Q: The target is a cyclic nucleotide-binding domain-containing protein from Bacteroidota, possibly a single domain of it: MIFQFKERFPELNPYWDKYLEFQKRMEVPAKTVLLEEGKTSQNYIYIEKGCVRLYFNNNGQDKNVQFFFEHEGLTSIDSFINDVPSAFTIETIEPSVVYMLPKKYVMQLMDELIHIHDFSKTLIQMSAQRQTHYMNEFLSFIRDTPEMRYQKLLSERPHIILRVPQNYIASYLGITTVHLSRIKTKIASGKAHF

The starting binder is a nanobody: QVQLVESGGGVVQPGRSLRLSCAASGFTISDYAMGWYRQAPGKQRELVASITASGDPLNYADSVKGRFTISRDNSKNTMYLQMNSLKPEDTAVYYCATTESSWYGISLYWGQGTQVTVSS

Predicted structure:
């Protein structure tokens, strides 16, 4: 959180610097659970290095909802705000360096910064962009075939194809690894459409 | 200024080997995952292989598993693709890529590509 906004709002350094010491820096291996489904979220997570997945368990199978990369921040927002059990697990995909900021300090920062117009406007814009992204993902699951969803990853978010293991990509697309392999073979043998 | 330059492409007979190199300048590759993509005429660009920042191979296309090996040498700021047992189906332009991230988002940085042609 702090580093995510400090680059954009360096004029707010007195506010950022006040809370730097309360961040916990963690250097962790791949497959480290940062928040377990069913637990209450107590931290905001910022990724300095690495990749993190957000997923839930459905009948014994993990279903990937989103991937997060360097300079991004996340939490299980409903759990964080409303003190309810998280619907999601947050877990590293690769060796990662993350910063954890306790909820107490996040709320204090928000109380101090909410009256600053440009900061509040940026928060609203970022929230609207996140909501639009998830609405488009929802529409894609209703409207698009798995092949079309993979083609969108390849053209629009190829970094996911590069950095995320195939089985996690298949789960994200809502298909099996065998089905993903067939899609990839079909696309590789067909004409390019960009 | 960030640059990725591919080299080592050429025309070879089936069953032969080639080694591609991707030299980076304007940044240090040690902090970034990298990969090789390829595109044959009239086809979509596909991932061939990817490697983590720490040097662990991550993903291979099914068609190249066991034949191609991705590696990196961070001291030379260079990534490699060792291509063994080449087949006509491997004919494509090969591109190296790395991730680029900022507070605005994440994207790929691409090289210009190097041609690999496998023909008898």

Where do they meet?

A: All structures and binding outcomes here come from computation, not measurement. The site is largely helical and centres on target Pro158 to Gln166, with Phe69 and Arg8 also involved. The nanobody uses its framework as well as its three CDR loops. Numbering is sequential along each chain, not by an antibody scheme.

Q: With that nanobody as the baseline, what do the substitutions p.Asn59Trp or p.Asn59Ile mean in this notation?

A: Each names the old binder residue, its position and its replacement.

Q: Then what does p.Asn59Ile + p.Thr99Pro do?

A: The modelled interface deteriorates sharply. Asn59 in CDR2 hydrogen-bonds to the target backbone at Ile161, Val164 and Gln166, while Thr99 in CDR3 rests against target Arg163. The variant cannot be placed reliably. Isoleucine has no polar side-chain group and proline constrains a loop, so either could be responsible.

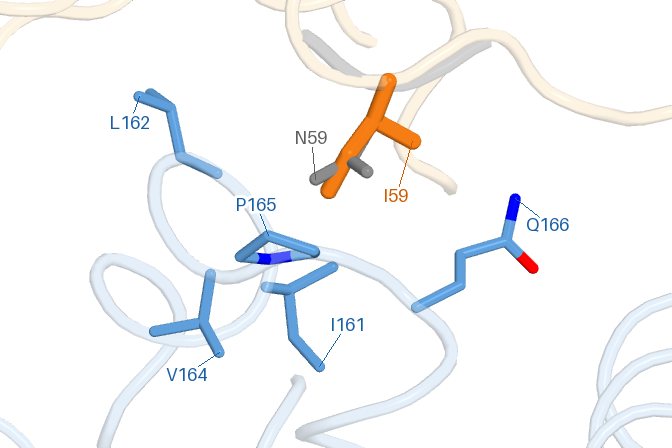
The p.Asn59Ile substitution is overlaid on the baseline pose, with the old side chain gray, the new one orange and target Ile161 to Gln166 residues blue. Each close-up shows one of several predicted models, with close polar atoms joined by dashes; the description keeps to bonds found in a majority of the models.

Q: What about p.Met34Phe + p.Asn59Trp?

A: It scores far below the baseline. Met34 in CDR1 only grazes target Leu162. Tryptophan may be too large for the place where binder Asn59 meets the target backbone, but there is no dependable pose to check.

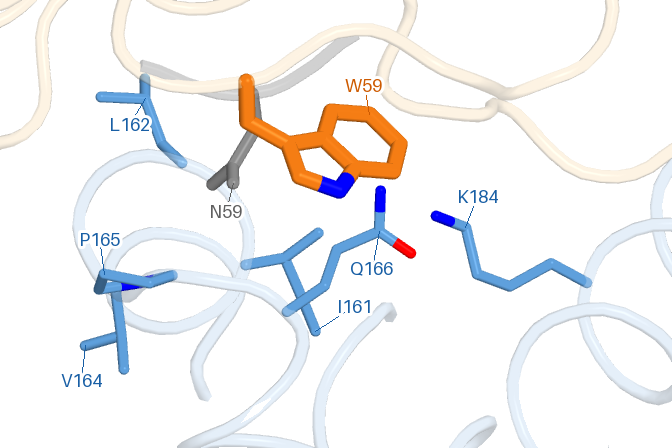
Here p.Asn59Trp is overlaid on the baseline pose near target Ile161, Val164 and Gln166.

Q: And p.Gly35Phe + p.Asn59Tyr?

A: This is also far inferior by the score, and its placement is uncertain. Binder Gly35 makes glancing contact with target Leu162. A ring there may crowd its surroundings, and tyrosine removes the backbone-binding amide at binder position 59.

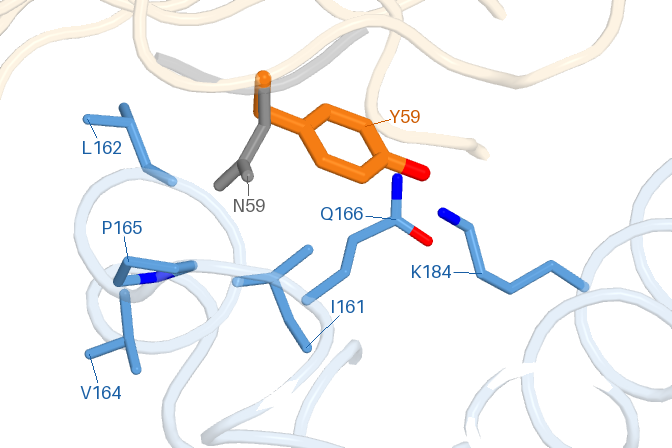
The baseline pose carries p.Asn59Tyr beside target Ile161, Gln166 and Lys184.

Q: How does p.Leu58Trp + p.Trp103Glu fare?

A: It scores below the baseline. Leu58 in CDR2 lies against target Arg163 and Pro165, and Trp103 in CDR3 against target Arg8. Glutamate could in principle pair with that arginine, but no trustworthy pose emerges to show this or to single out either substitution.

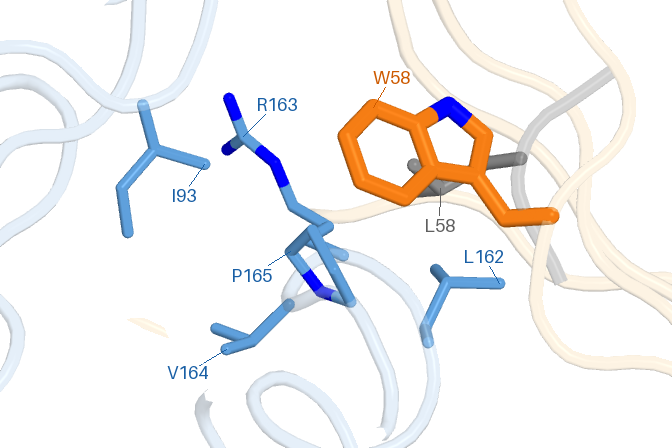
The p.Leu58Trp substitution appears with target Ile93, Arg163 and Pro165.

Q: What happens with p.Tyr32Lys + p.Tyr104Arg?

A: The modelled interface improves, and both substitutions enter the baseline. Neither position, in CDR1 and CDR3 respectively, holds a consistent target contact before or after. Binder Trp103 does gain packing against target Glu7, so replacing the aromatic rings with flexible, positive side chains may act indirectly on the loops.

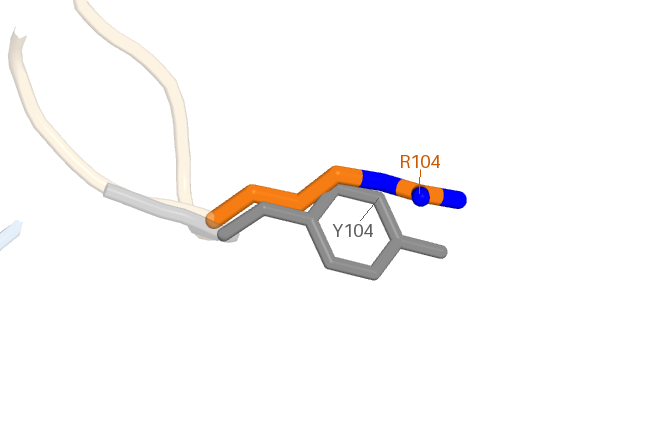
The p.Tyr104Arg substitution is shown with no target residue close enough to draw.

Q: What comes of p.Asn59Thr + p.Trp103Tyr?

A: The result is about level, so the baseline stays. Binder Thr59 still touches target Gln166 but lacks asparagine's backbone hydrogen bonds, and binder Tyr103 keeps target Glu7 while losing Arg8. In the framework, Gln44 gains a hydrogen bond to target Gln151 and Tyr37 loses its bond to the target's Pro158 backbone. A small, neutral, polar replacement for Asn59 thus seems tolerable, at least in this pairing.

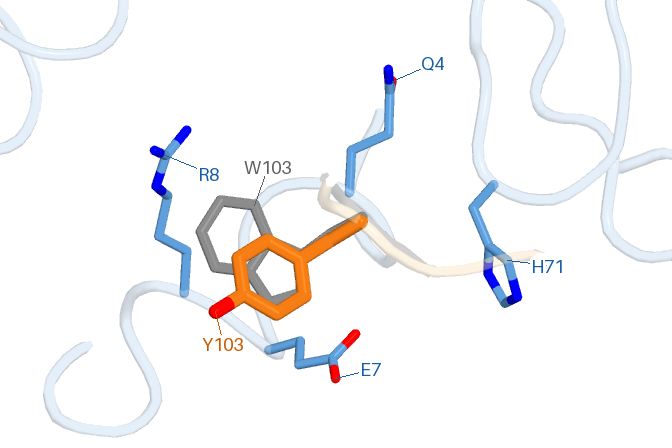
Target Gln4, Glu7, Arg8 and His71 are drawn around p.Trp103Tyr.

Q: How about p.Ser50Ile + p.Ile106Ser?

A: That pair falls far below the baseline, with no reliable placement. Ser50 in CDR2 touches target Leu162 and hydrogen-bonds to its backbone, while Ile106 in CDR3 sits against target Phe69 and His159. The first substitution trades a hydroxyl for bulk and the second gives up nonpolar surface. Either might be costly.

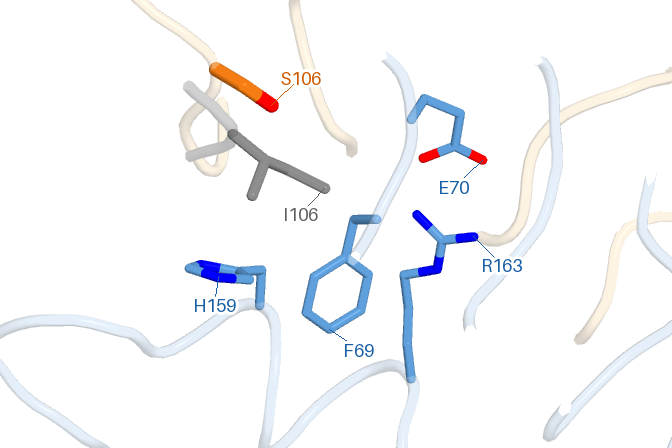
The p.Ile106Ser substitution is superimposed on the baseline pose by target Phe69 and His159.

Q: And the round with p.Ser54Glu + p.Ile106Val?

A: It is superior by the score and becomes the baseline. Ser54 in CDR2 has no lasting target contact, whereas Glu54 forms a salt bridge with target Lys49 and leans on Pro95. Binder Val106 keeps isoleucine's contacts with target Phe69 and His159. The longer, acidic side chain is a plausible source of the gain, though the two substitutions are not tested apart.

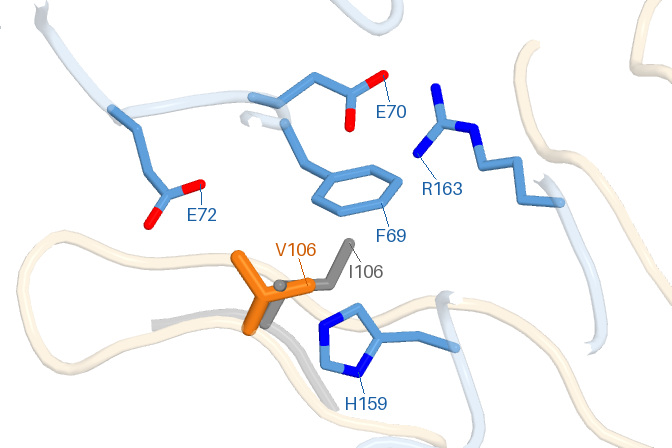
The p.Ile106Val substitution is seen with target Phe69, Glu70 and His159.

Q: What does p.Met34Tyr + p.Thr99Gln give?

A: The modelled interface deteriorates. Binder Tyr34, like methionine, only brushes target Leu162. Binder Thr99 now only skims the target, while Gln99 reaches target Phe69, His159 and Arg163 and hydrogen-bonds to Glu70 and Arg163. Framework Lys43 loses its contact with target Ser189. These contacts do not explain the decline, and they show that a richer network need not score better.

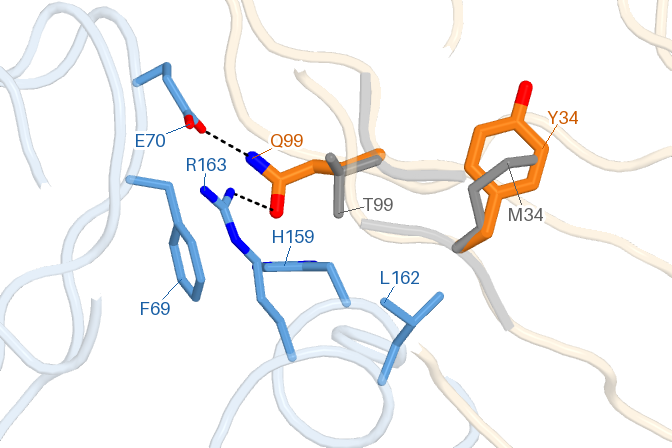
Both p.Thr99Gln and p.Met34Tyr are drawn with target Phe69, Glu70, His159, Leu162 and Arg163.

Q: What about p.Trp103Asn + p.Val106Leu?

A: It is inferior by the score. Binder Asn103 hardly reaches target Glu7, where tryptophan covers both Glu7 and Arg8. Binder Leu106 retains target Phe69 and His159 and adds Arg163, which binder Thr99 also now contacts. Losing the broad ring may matter, or leucine may fit less well despite its reach.

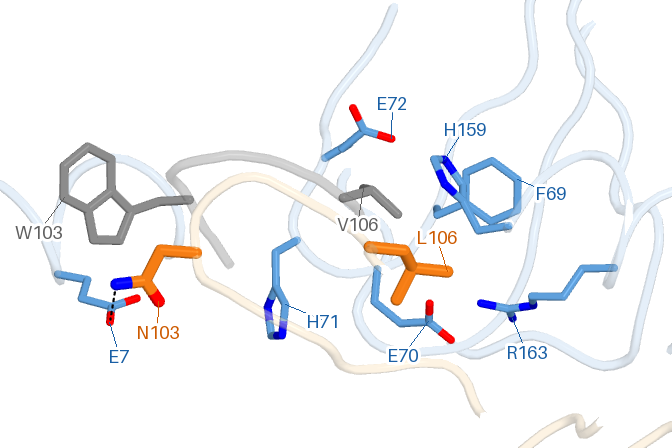
Target Glu7, Phe69, His159 and Arg163 accompany p.Val106Leu and p.Trp103Asn.

Q: And p.Trp103Gly + p.Val106Ile?

A: The score is essentially unchanged, and the baseline is kept. Binder Gly103 barely meets target Glu7, and binder Ile106 holds the same partners as valine. Binder Thr99 gains target Arg163, while binder Lys43 loses target Ser189. Tryptophan therefore looks dispensable here, unless isoleucine compensates, so its loss alone may not explain the previous round.

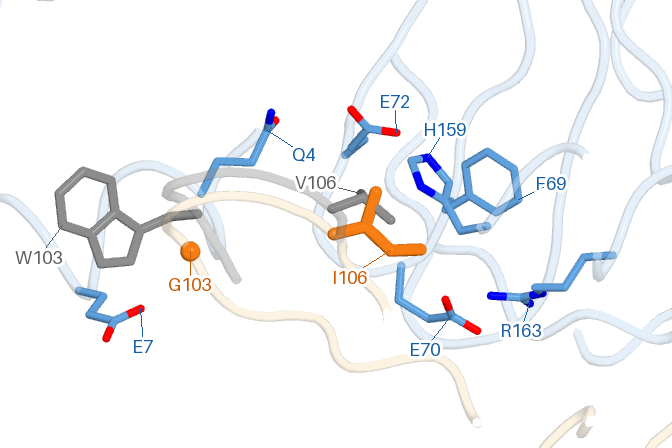
The p.Val106Ile and p.Trp103Gly substitutions appear with target Glu7, Phe69 and His159.

Q: How does p.Glu100Val + p.Val106Thr turn out?

A: It scores above the baseline, and both substitutions are carried forward. Position 100 in CDR3 makes no stable target contact with either side chain. Binder Thr106, branched like valine but bearing a hydroxyl, stays against target Phe69 and His159, and binder Lys43 loses target Ser189. The contacts offer no clear cause. Removing a negative charge from CDR3 might suit a surface bearing target Glu70 and Glu72, but that is conjecture.

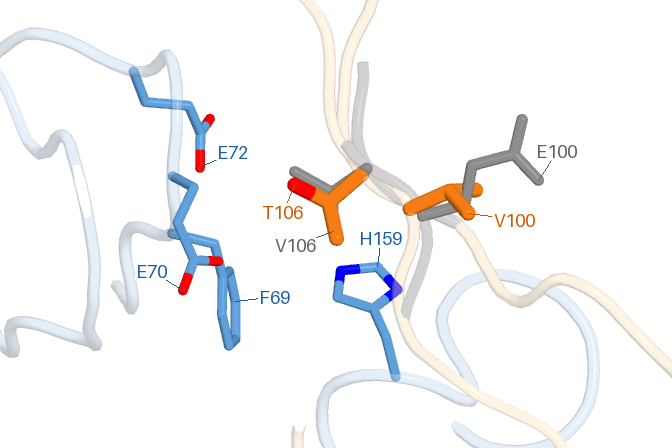
Here p.Val106Thr and p.Glu100Val are shown with target Phe69, Glu70, Glu72 and His159.

Q: What is the effect of p.Ser107Phe + p.Leu108Tyr?

A: The modelled interface deteriorates greatly. Leu108 in CDR3 nestles against target Pro158, His159 and Leu162. Tyrosine adds hydrogen bonds to target His159 and the Glu156 backbone but loses Leu162, and binder Phe107 gives up serine's faint touch on His159. Framework Tyr37 also loses Leu162, and binder Lys43 and Gln44 lose their bonds to the target backbone at Ala188 and Gln151. New bonds from binder Gln44 to target Gln151 and from binder Ser101 to target His71 apparently cannot offset the disturbed packing.

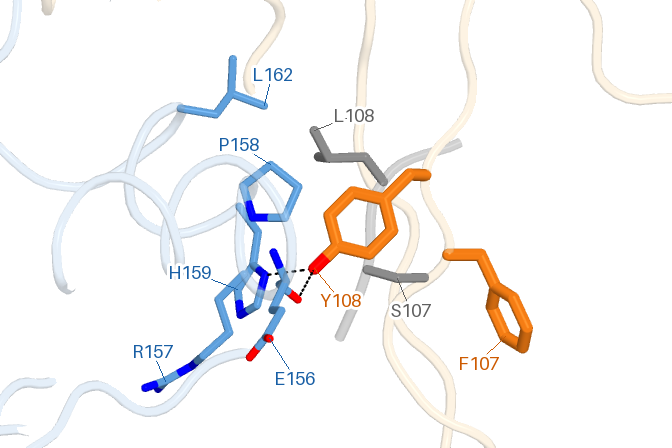
Target Glu156, Pro158, His159 and Leu162 are drawn with p.Leu108Tyr and p.Ser107Phe.

Q: What about p.Asp31Ser + p.Gly35Tyr?

A: It is much inferior by the score, and its pose is unresolved. In the baseline these CDR1 residues only brush target Lys49 and Leu162, respectively. A ring at binder position 35 again accompanies a large drop, suggesting little room there, though neither case isolates it.

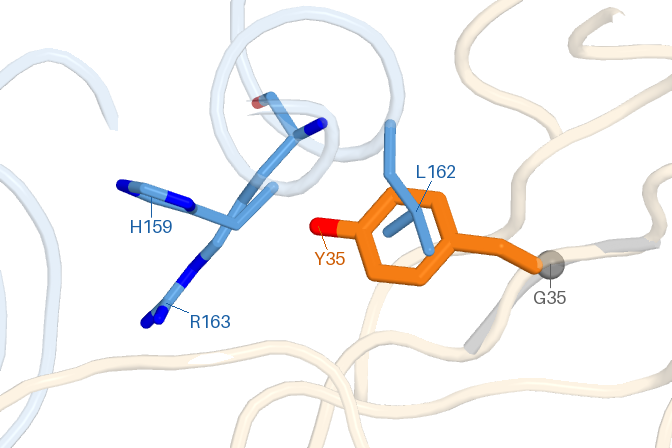
The p.Gly35Tyr substitution is laid onto the baseline pose near target His159, Leu162 and Arg163.

Q: And p.Met34Trp + p.Asn59Asp?

A: This scores far below the baseline. Binder Asn59 now bonds to the target backbone at Ile161, Leu162 and Val164, as well as to Gln166. Aspartate keeps Gln166 and gains a salt bridge with target Lys184, but loses the backbone bonds, probably because it lacks the amide's hydrogen-bond donor. Binder Trp34 still only grazes Leu162. Framework Tyr37 loses target Leu162 and framework Gln44 loses target Gln151 and Leu154, although binder Thr99 and Thr106 gain contacts. Since threonine at 59 is tolerated without the backbone bonds, the new charge or the bulk at 34 may be the greater problem.

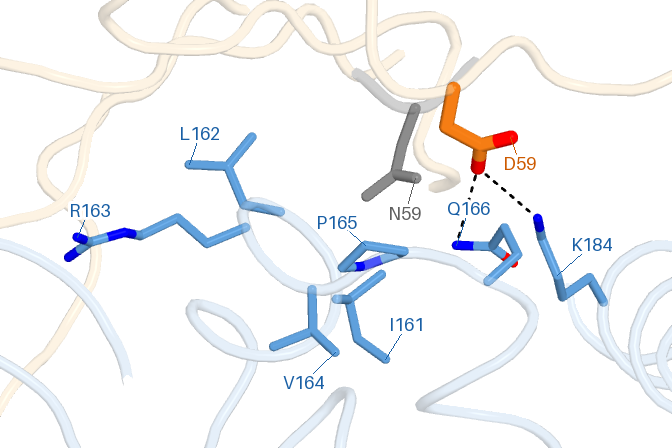
The p.Asn59Asp substitution is shown among target Ile161, Leu162, Val164, Gln166 and Lys184.

Q: How does p.Ala33Arg + p.Ser101Lys do?

A: The modelled interface deteriorates severely, leaving no credible pose. Binder Ala33 lies against target Arg163, and binder Ser101 against target Glu70. Arginine at 33 would bring bulk and like charge to Arg163, a plausible penalty, though the long lysine may also fit poorly.

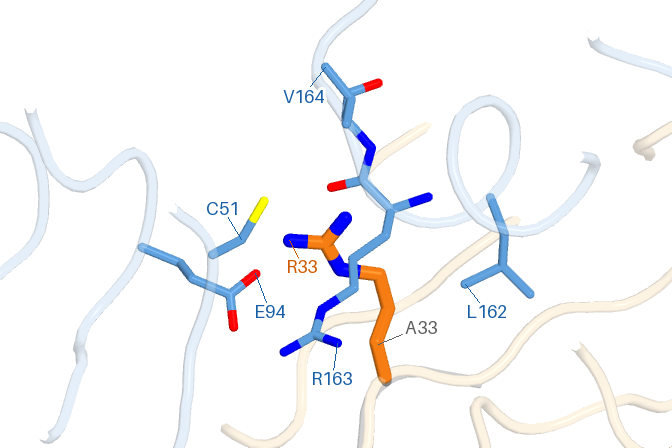
The baseline pose carries p.Ala33Arg beside target Glu94, Leu162 and Arg163.

Q: What happens with p.Asn59Trp + p.Ser101His?

A: By the score it is far inferior, and it cannot be positioned with confidence. Rings replace both the binder amide that grips the target backbone and the small serine beside target Glu70. Tryptophan at 59 fares badly with two different partners, which suggests that it is a poor fit.

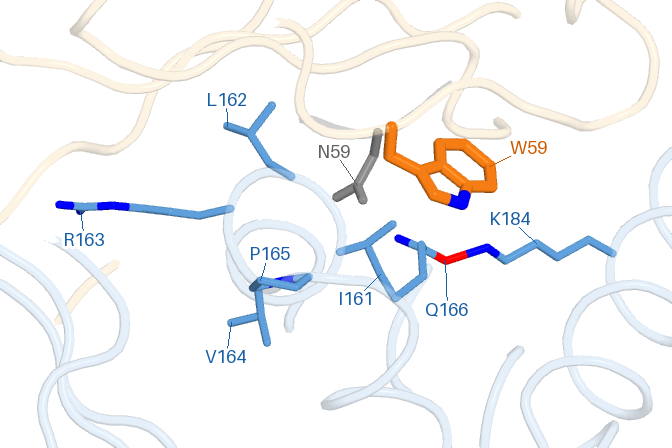
Target Ile161, Val164, Gln166 and Lys184 are drawn around p.Asn59Trp.

Q: And p.Gly35Tyr + p.Glu54Tyr?

A: It scores far below the baseline, again without a settled pose. Binder Glu54 at this stage rests on target Pro95, with the Lys49 salt bridge no longer evident. Tyrosine could disturb that contact, but crowding at binder position 35, beside target Leu162, would also fit the earlier rounds.

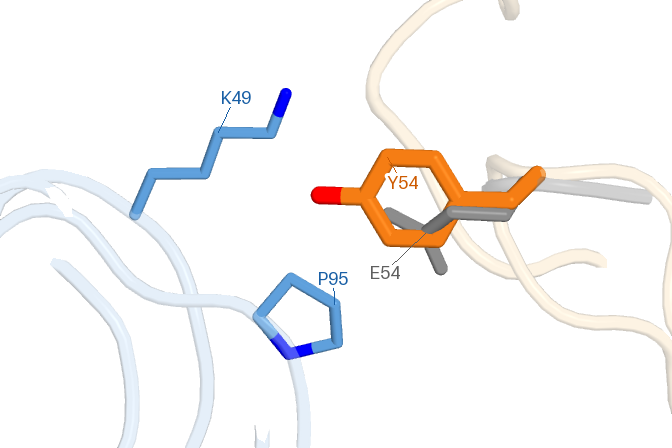
The p.Glu54Tyr substitution is overlaid on the baseline pose with target Lys49 and Pro95.

Q: Which design stands best overall?

A: The one carrying p.Tyr32Lys + p.Ser54Glu + p.Glu100Val + p.Tyr104Arg + p.Ile106Thr, which scores far above the start and has a confidently predicted interface: QVQLVESGGGVVQPGRSLRLSCAASGFTISDKAMGWYRQAPGKQRELVASITAEGDPLNYADSVKGRFTISRDNSKNTMYLQMNSLKPEDTAVYYCATTVSSWRGTSLYWGQGTQVTVSS

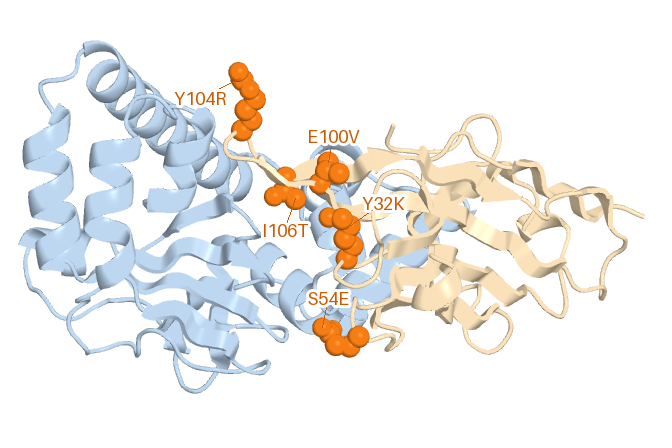
The whole final complex shows the target in pale blue and the binder in pale orange, with side chains that differ from the start as orange spheres.

Q: What does this target want from a binder?

A: The predictions favor preserving the fit along target Pro158 to Gln166. Neutral polar side chains at binder Tyr37, Ser50 and Asn59 bond to its backbone, while binder Leu47, Leu58, Leu108 and Trp110 supply nonpolar packing and a small Ala33 accommodates target Arg163. Against target Phe69 and His159, they favor a beta-branched residue at binder position 106: threonine, valine or isoleucine.

The predicted gains come from paired substitutions around this core, including Glu54 reaching target Pro95 and changes at binder positions 32, 100 and 104 that make no steady contact. Binder position 103 appears more permissive than the core. With the caution that every round changes two residues, the predictions disfavor aromatic rings at binder positions 34 and 35, bulk or negative charge at 59, arginine at 33, and trading packing on target Leu162 for extra hydrogen bonds.